Scientist: A phenylalanine sits on a helix beside a stretch of strand in our target, a phage head-tail adaptor from Lacticaseibacillus.

The target sequence is: MNDWSEDVTLVDSVIVPDEYGNQVPTETHRVVQASKREIAMNEFYTAAQAGIRPAVELIIHTFEYEGEQVMIYKGQRYSLIRTYQRNDDELEIYLEQKVSDDGN

The starting nanobody is: EVQLLESGGGEVQPGGSLRLSCAASGFTFSDYWMSWYRQAPGKQREWVSTIKTDGRTYYAESVKGRFTISRDNAKNTLYLQMSSLRAEDTAVYYCATLGYYGIPTPGDPRIYWGQGTLVTVKP

Predicted structure:
């Protein structure tokens, strides 16, 4: 059952001039509501044994996804691994946190 | 300060029509995707419709063909034209921004909500 109680930020990047006219890569953020799916227990144990953080599965509305490859969920940055369109309106997104520095 | 104020709710007979409005202020309205959500008593809030900044529109399956979302960027106003209303459309309807589209600004990205307007479709 979709409860739409989670917030997820879709992250992209654009090149914009700063106040001095320099061309600067700048993040853009769009916050949407999502539903969370439970990760199966065996997938959780397998990922932990490999040193990979557990995957997060969320459902957003299909139209909300415009090709972003980075998401922020509960303050953490995730890479989008894949999408699966359930129907015309619902898109599953599979997120994995890389085992790397959390720097910008 | 972002403010969203819905109006146009009321009581209507089944099959009737209503037009909801949402007056927006405190942000550059034309830069934001705008949405309608609704919440019936005892139920979770559900998405109804979204209009993007380029005018593309999207609808929940339950309202397709009956509801039309539109915006007037000169008036900073979002609309929802509802027709062929049914008892299950009874709810408080909320205007929302869907987040900050594509334009970098300082500040917290978040969804902003109006206070709601009640639509009652009589049995």
């Amino acid at each position: 059952m979709n409860d739409w109680s989670e917030d997820v930020t879709l992250v992209d990047s654009v090149i914009v001039p700063d106040e001095y006219g320099n061309q600067v890569p700048t993040e853009t953020h769009r916050v949407v509501q999502a539903s969370k799916r439970e990760i199966a227990m065996n997938e959780f144990y397998t990922a932990a044994q490999a040193g990979i953080r557990p995957a997060v599965e969320l459902i957003i509305h299909t139209f909300e996804y415009e090709g972003e490859q980075v998401m922020i969920y509960k303050g953490q940055r995730y890479s989008l691994i894949r999408t699966y369109q359930r129907n015309d309106d619902e898109l599953e997104i599979y997120l994995e946190q890389k085992v790397s520095d959390d720097g910008n | 300060e972002v403010q969203l104020l819905e109006s146009g709710g009321g009581e209507v007979q089944p099959g009737g029509s209503l037009r909801l409005s949402c007056a927006a202020s405190g942000f550059t309205f034309s830069d934001y995707w705008m949405s309608w959500y609704r919440q019936a008593p005892g139920k979770q809030r559900e998405w109804v419709s979204t209009i993007k900044t380029d005018g593309r529109t999207y609808y929940a399956e339950s309202v397709k063909g009956r509801f039309t979302i539109s915006r007037d960027n000169a008036k900073n106003t979002l609309y929802l034209q509802m027709s062929s209303l049914r008892a299950e459309d009874t709810a408080v309807y909320y205007c929302a921004t869907l987040g900050y589209y594509g334009i970098p600004t300082p500040g917290d990205p978040r969804i902003y909500w109006g206070q709601g307007t009640l639509v009652t479709v009589k049995p």

Numbering each chain sequentially, that residue is target F63. What surrounds it?

Colleague: Binder W33, W47, T50 and Y58 pack against it, while binder K52 and R56 form salt bridges with target E66. CDR3 lies along target H29 to Q33. All the structures and binding effects we discuss are computed, not measured.

Scientist: The first round makes L98R and Y100I in CDR3. Binder L98 grazes target R30, V31 and E64, and Y100 grazes target H29 and R30. True or false: the pair boosts affinity.

Colleague: False; predicted affinity stays level, so the parent stays. R98 forms a salt bridge with target E64 and hydrogen-bonds to the V31 backbone, but the pose shifts and binder I111 leaves V31. Gains and losses may cancel.

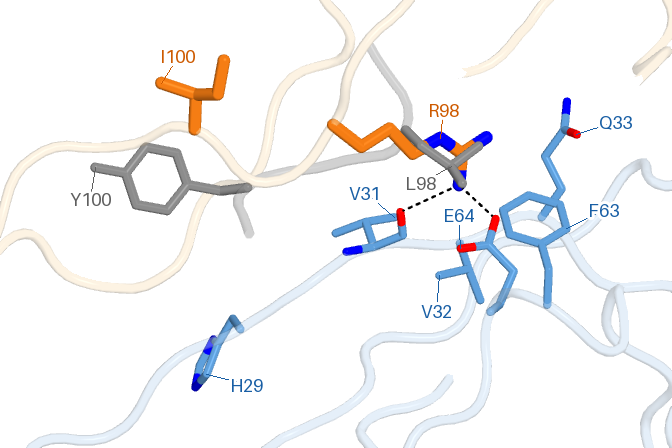
L98R and Y100I near target H29, V31 and E64, with old side chains gray, new ones orange and target residues blue. Each close-up shows one of several predicted models, with close polar atoms joined by dashes; the text counts only contacts that most of the models share.

Scientist: Binder T50 rests on target F63, while L98 and R110 both skim target V31. Do T50Y, L98M and R110L improve complementarity?

Colleague: No, predicted binding worsens. No reliable pose emerges, so crowding by tyrosine near F63 is only a guess.

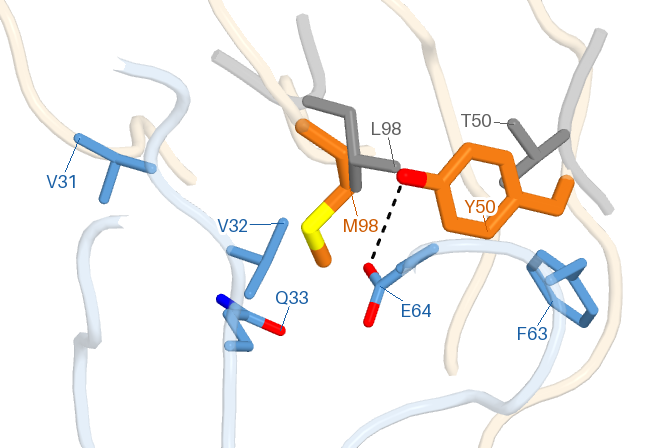
L98M and T50Y near target V31, F63 and E64.

Scientist: I need a binder at least as good as the parent. Does L98Y, replacing that loose contact with target R30, V31 and E64, clear the bar?

Colleague: Yes, it is predicted to surpass it, and becomes the parent. Y98 packs against target V32 and E64 and hydrogen-bonds to E64, while binder G99 gains a backbone hydrogen bond with target V31. The longer side chain probably ties strand and helix contacts together.

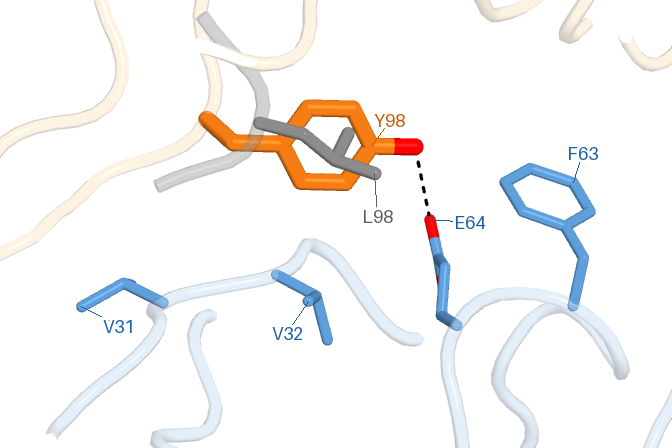
L98Y beside target V31, V32, F63 and E64.

Scientist: Binder Y101 touches target T9, H29 and V31, and its backbone bonds to H29. Is Y101Q a gain or a loss?

Colleague: A large predicted loss, with no dependable pose. This parent may rely on the ring's packing to seat CDR3.

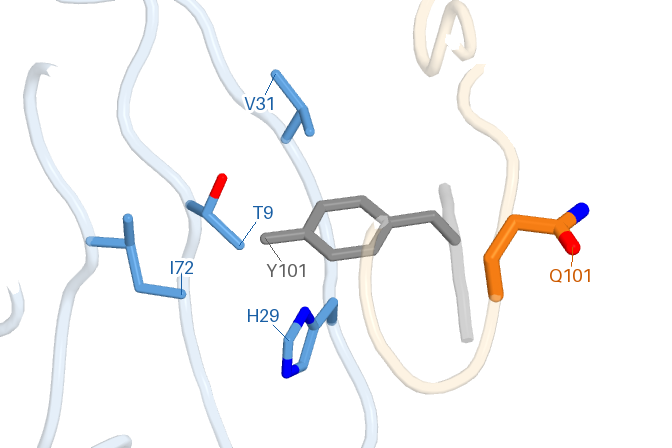
Y101Q near target T9, H29 and V31.

Scientist: Binder Y98 holds target V32 and E64, and I103 leans on target T26. Say what Y98K with I103H does to the interaction.

Colleague: It loosens the modelled interaction greatly, leaving the placement uncertain. Lysine could pair with E64 but lacks the ring's flat surface; either substitution could be responsible.

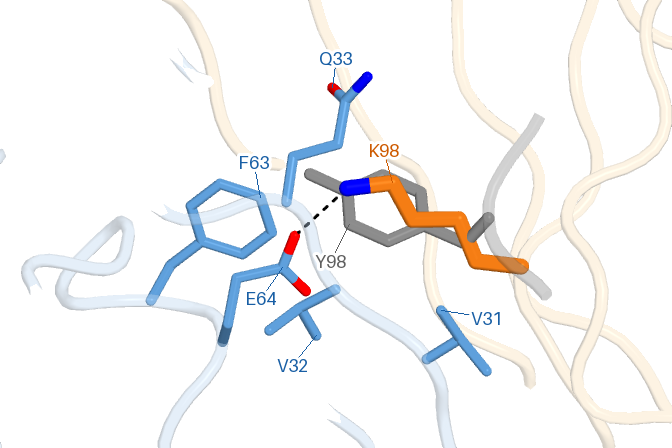
Y98K near target V32, F63 and E64.

Scientist: At those same contacts, do Y98G and I103E improve binding, or are they a liability?

Colleague: They're a predicted liability. The pose shifts, G98 only brushes target Q33, and E103 hydrogen-bonds to target H29. That bond apparently cannot replace the tyrosine's contacts.

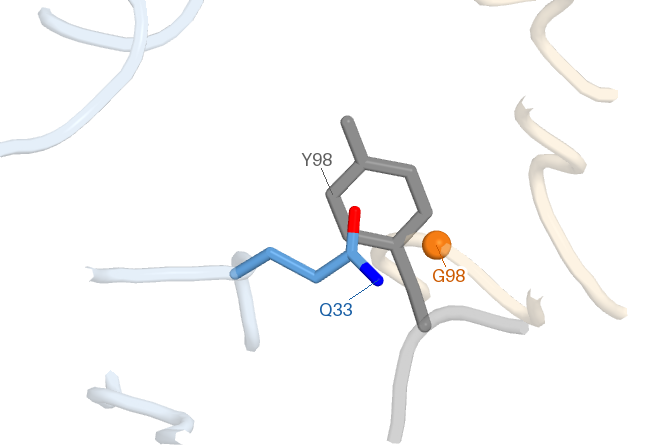
Y98G near target Q33, with the old binder laid onto the new pose.

Scientist: Binder T50 meets target F63, and I111 covers target V31, V32 and Q33. True or false: T50L with I111V raises affinity.

Colleague: False; computed affinity drops sharply, and no trustworthy pose remains. Leucine might crowd F63, or valine might cover too little of the strand.

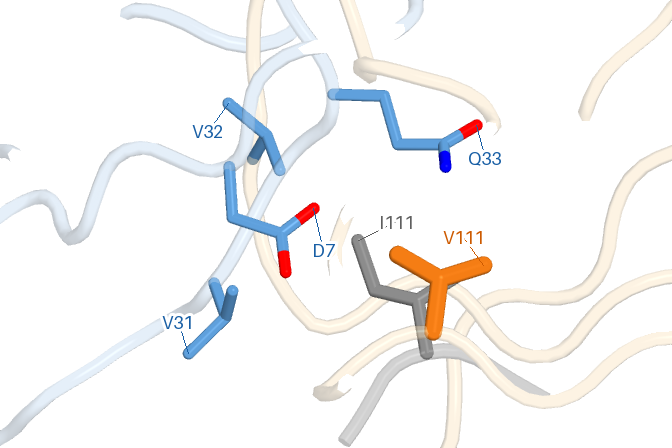
I111V, overlaid on the parent's pose, near target V31, V32 and Q33.

Scientist: Binder T105, in CDR3, has no lasting target contact. Does T105V improve the fit?

Colleague: No, predicted binding is far worse, without a clear pose. Contacts don't explain it, though the hydroxyl might support the loop's shape.

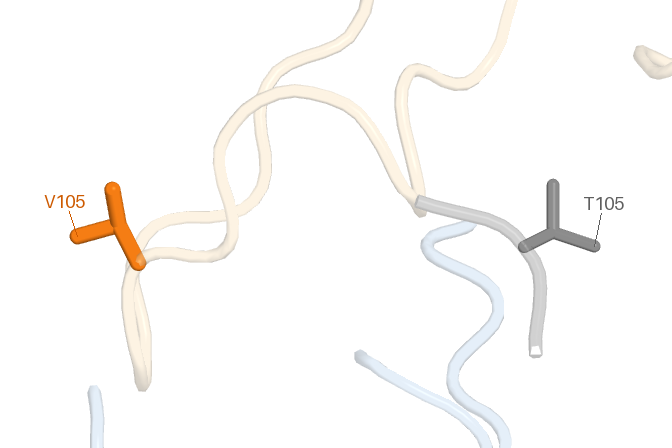
T105V, overlaid on the parent's pose, with no target residue close enough to draw.

Scientist: Binder Y98 packs against target V32 and hydrogen-bonds to E64. Does Y98F at least match the parent?

Colleague: No, it falls far short in the prediction, with no settled pose. Only the hydroxyl is removed, which suggests that its bond to E64 matters and a ring alone is insufficient.

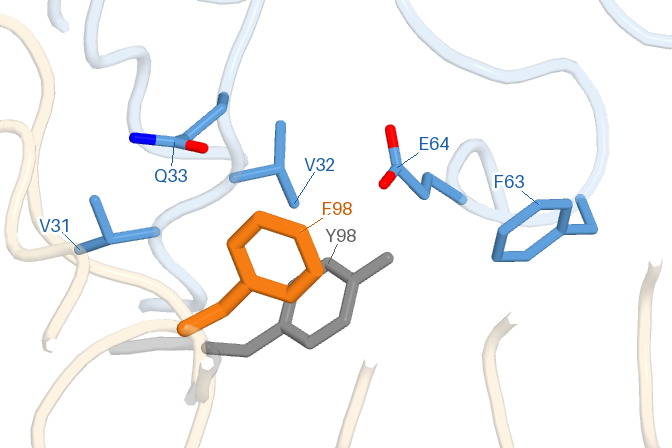
Y98F, overlaid on the parent's pose, near target V32 and E64.

Scientist: Binder T50 contacts target F63, T97 has no steady partner, and G102 grazes target H29. Are T50A, T97S and G102I together a gain or a loss?

Colleague: Seemingly a gain, as modelled, and all three enter the parent. A50 still meets F63, and I102 lightly touches target T26 to T28. Binder Y100 gains target T28, and binder W47 and the E61 backbone engage target D89. The nanobody may sit more snugly, but no single substitution earns the credit.

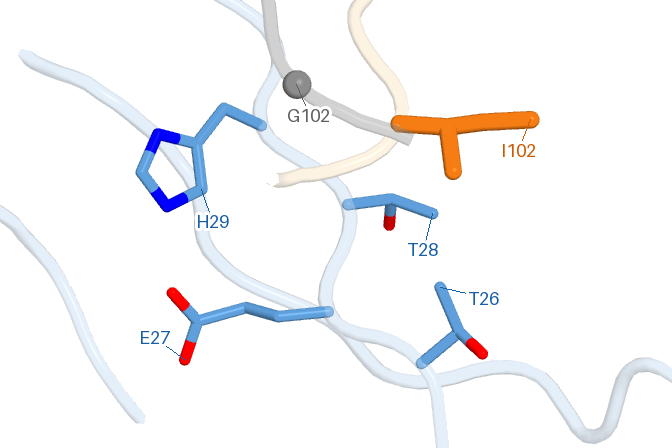
G102I along target T26, E27, T28 and H29.

Scientist: Binder K52, in CDR2, packs against target F63, bonds to its backbone and pairs with E66. Say what K52Y does.

Colleague: It greatly weakens the predicted interaction, and the pose is unresolved. Tyrosine cannot supply the positive charge facing E66, a likely cause.

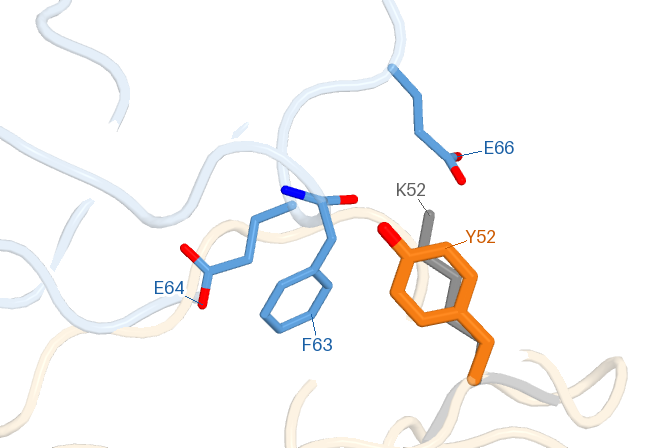
K52Y, overlaid on the parent's pose, near target F63, E64 and E66.

Scientist: Binder Y98 contacts target V32 and E64, Y100 target T28 and R30, and Y101 target H29. Do Y98F, Y100N and Y101L help, or are they a liability?

Colleague: A severe predicted liability, with no convincing pose. Losing the Y98 hydroxyl could suffice, so this says little about the other two.

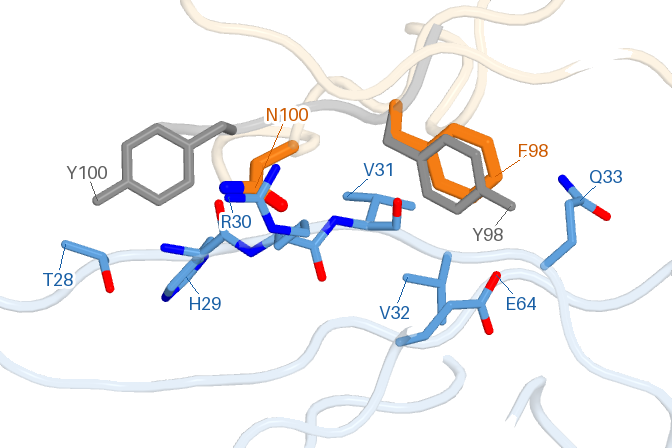
Y98F and Y100N, overlaid on the parent's pose, near target T28, R30 and E64.

Scientist: Binder Y101 lies against target H29, and their backbones hydrogen-bond. True or false: Y101L alone boosts affinity.

Colleague: False; expected affinity is about level, and the parent stays. L101 loses the packing but keeps the backbone bond, so the ring seems dispensable in this parent.

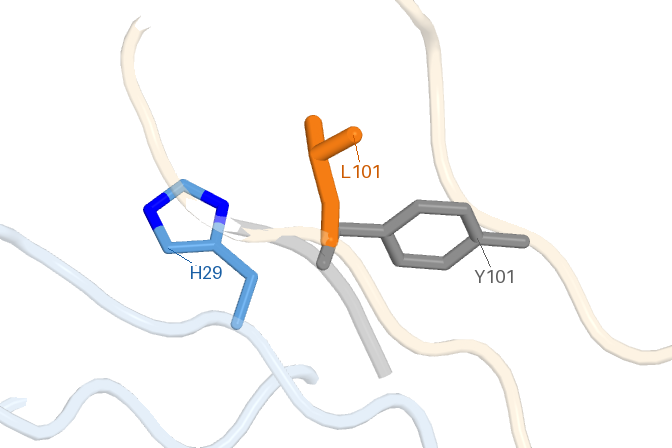
Y101L beside target H29.

Scientist: Binder W33, in CDR1, spans target R30, E64 and E66, while G99 skims target H29 to V31. Do W33Y and G99E improve complementarity?

Colleague: No, computed binding worsens greatly, with no reliable placement. Glutamate may not fit where glycine approaches the strand, or the smaller ring may cover too little.

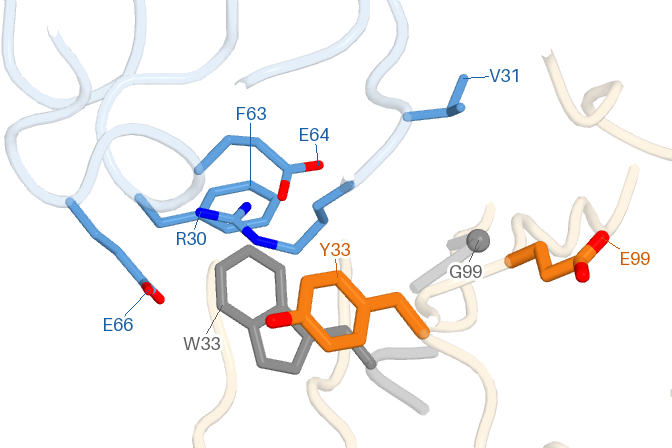
W33Y and G99E near target R30, V31, E64 and E66.

Scientist: Binder A50 touches target F63, and I102 brushes target T26 to T28. Does reverting them, with A50T and I102G, meet the parent's standard?

Colleague: No, it is predicted to fall far short. T50 still meets F63 and G102 grazes the strand, but binder Q44, E61 and Y100 lose contacts with target M1, D89 and T28, respectively. So A50, I102 or both seem to help seat the wider interface.

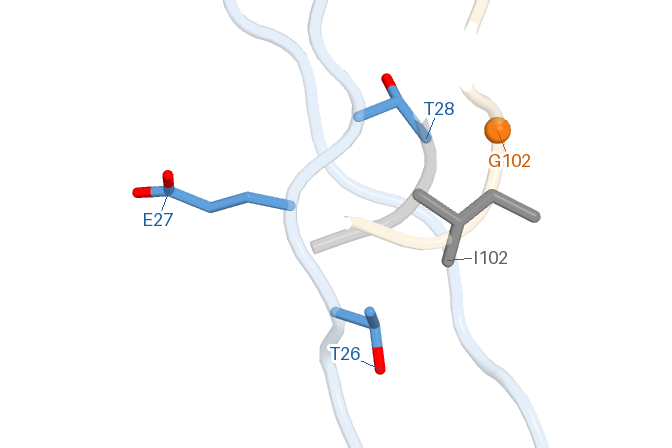
I102G near target T26, E27 and T28.

Scientist: Binder Y98 engages target V32 and E64, and Y101 target H29. Is Y98A with Y101E a gain or a loss?

Colleague: A large computed loss. E101 keeps the backbone bond to H29, but A98 scarcely reaches target R30 and V31. The missing Y98 contacts are the likeliest cause, though the added charge may contribute.

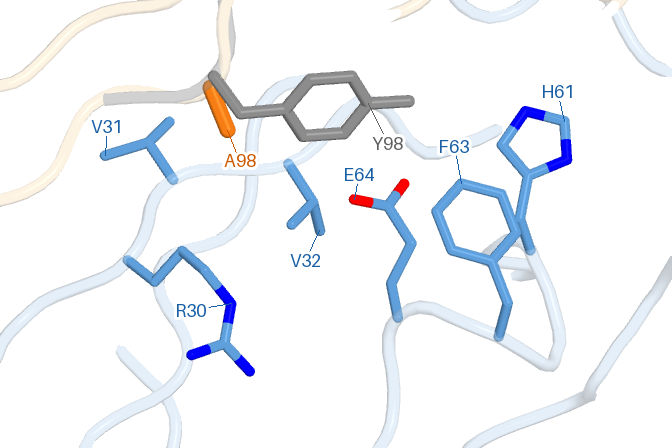
Y98A near target R30, V31, V32 and E64.

Scientist: Binder Y101 rests on target H29, and I111 on target V31 to Q33. Say what Y101Q with I111W does.

Colleague: It tightens the predicted interaction, and both carry forward. Q101 keeps the backbone bond, W111 covers the same strand residues, and binder Y98 and P109 gain target F63 and V31, respectively. Tryptophan's broad face may help, but it isn't tested alone. Y101Q hurts an earlier parent, so its effect apparently depends on context.

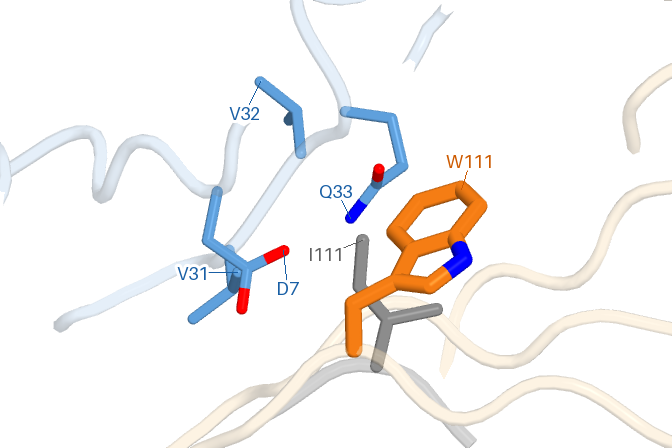
I111W near target D7, V31, V32 and Q33.

Scientist: Binder K52 bonds to target F63 and E66, and Y98 to target E64. Do K52F and Y98F improve binding, or are they a liability?

Colleague: A major liability in the prediction, leaving no credible pose. Phenylalanine can make none of those polar bonds, which probably explains it.

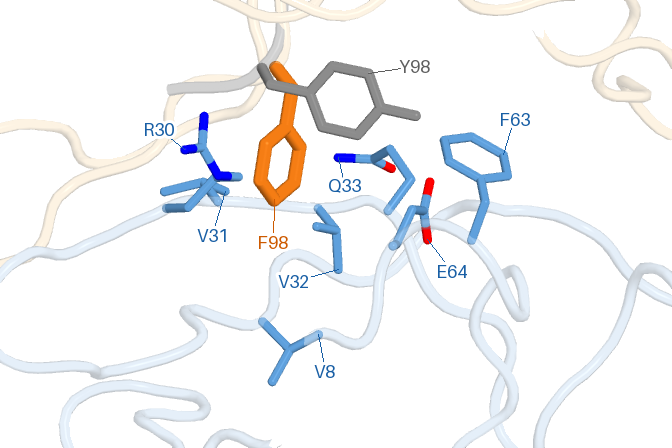
Y98F, overlaid on the parent's pose, near target V32, F63 and E64.

Scientist: Binder W33 covers target R30, E64 and E66, and W111 target V31 to Q33. True or false: W33Y with W111S raises affinity.

Colleague: False; predicted affinity falls steeply. Y33 hydrogen-bonds to target E66, and S111 to target D7 and Q33, but binder R56 loses its salt bridge. The new bonds seemingly cannot repay that and the lost aromatic surface.

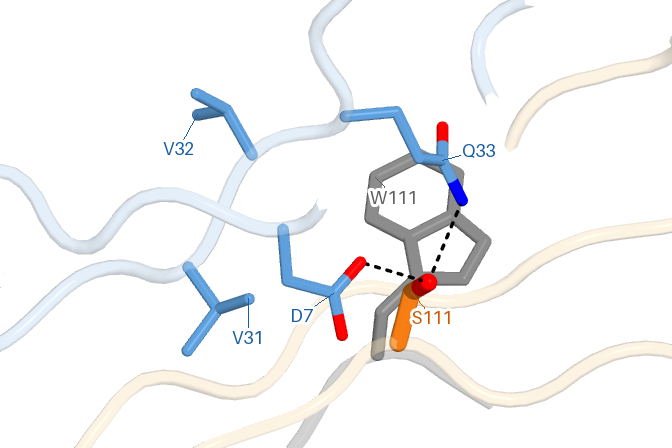
W111S near target D7, V31, V32 and Q33.

Scientist: Which design is best overall?

Colleague: The one carrying T50A, T97S, L98Y, Y101Q, G102I and I111W. It is predicted to bind far better than the start, with a confidently modelled interface.

Its sequence is: EVQLLESGGGEVQPGGSLRLSCAASGFTFSDYWMSWYRQAPGKQREWVSAIKTDGRTYYAESVKGRFTISRDNAKNTLYLQMSSLRAEDTAVYYCASYGYQIIPTPGDPRWYWGQGTLVTVKP

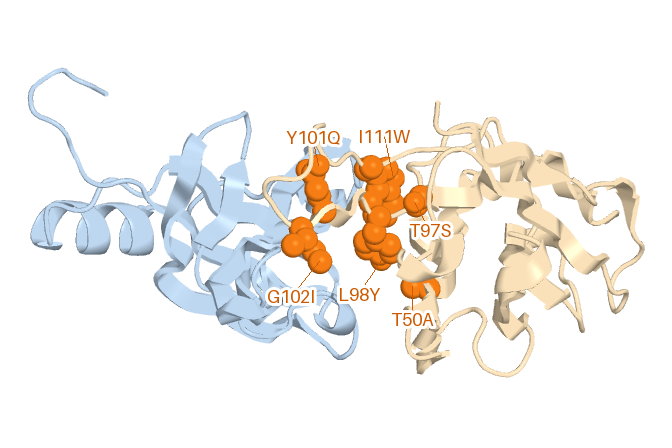
The final complex, with the target pale blue, the binder pale orange and side chains that differ from the start as orange spheres.

Scientist: What does this target want from a binder?

Colleague: At the helix, the predictions favor aromatic packing around target F63 from binder W47 and Y58, with W33 alongside, and positive K52 and R56 facing target E66. The clearest preference is tyrosine at binder position 98, packing against target V32 and F63 and hydrogen-bonding to E64.

Along the strand, they favor backbone pairing of binder G99, Q101 and I103 with target V31, H29 and E27, plus a large hydrophobic side chain at binder 111. Small A50 and bulkier I102 are favored together, though like W111 they are supported only in combinations.

They argue against removing binder Y98's hydroxyl, trading K52 for an aromatic, or replacing T105 with valine despite its lack of target contact. Less certainly, they disfavor enlarging binder positions 50 and 99 or shrinking 33 and 111.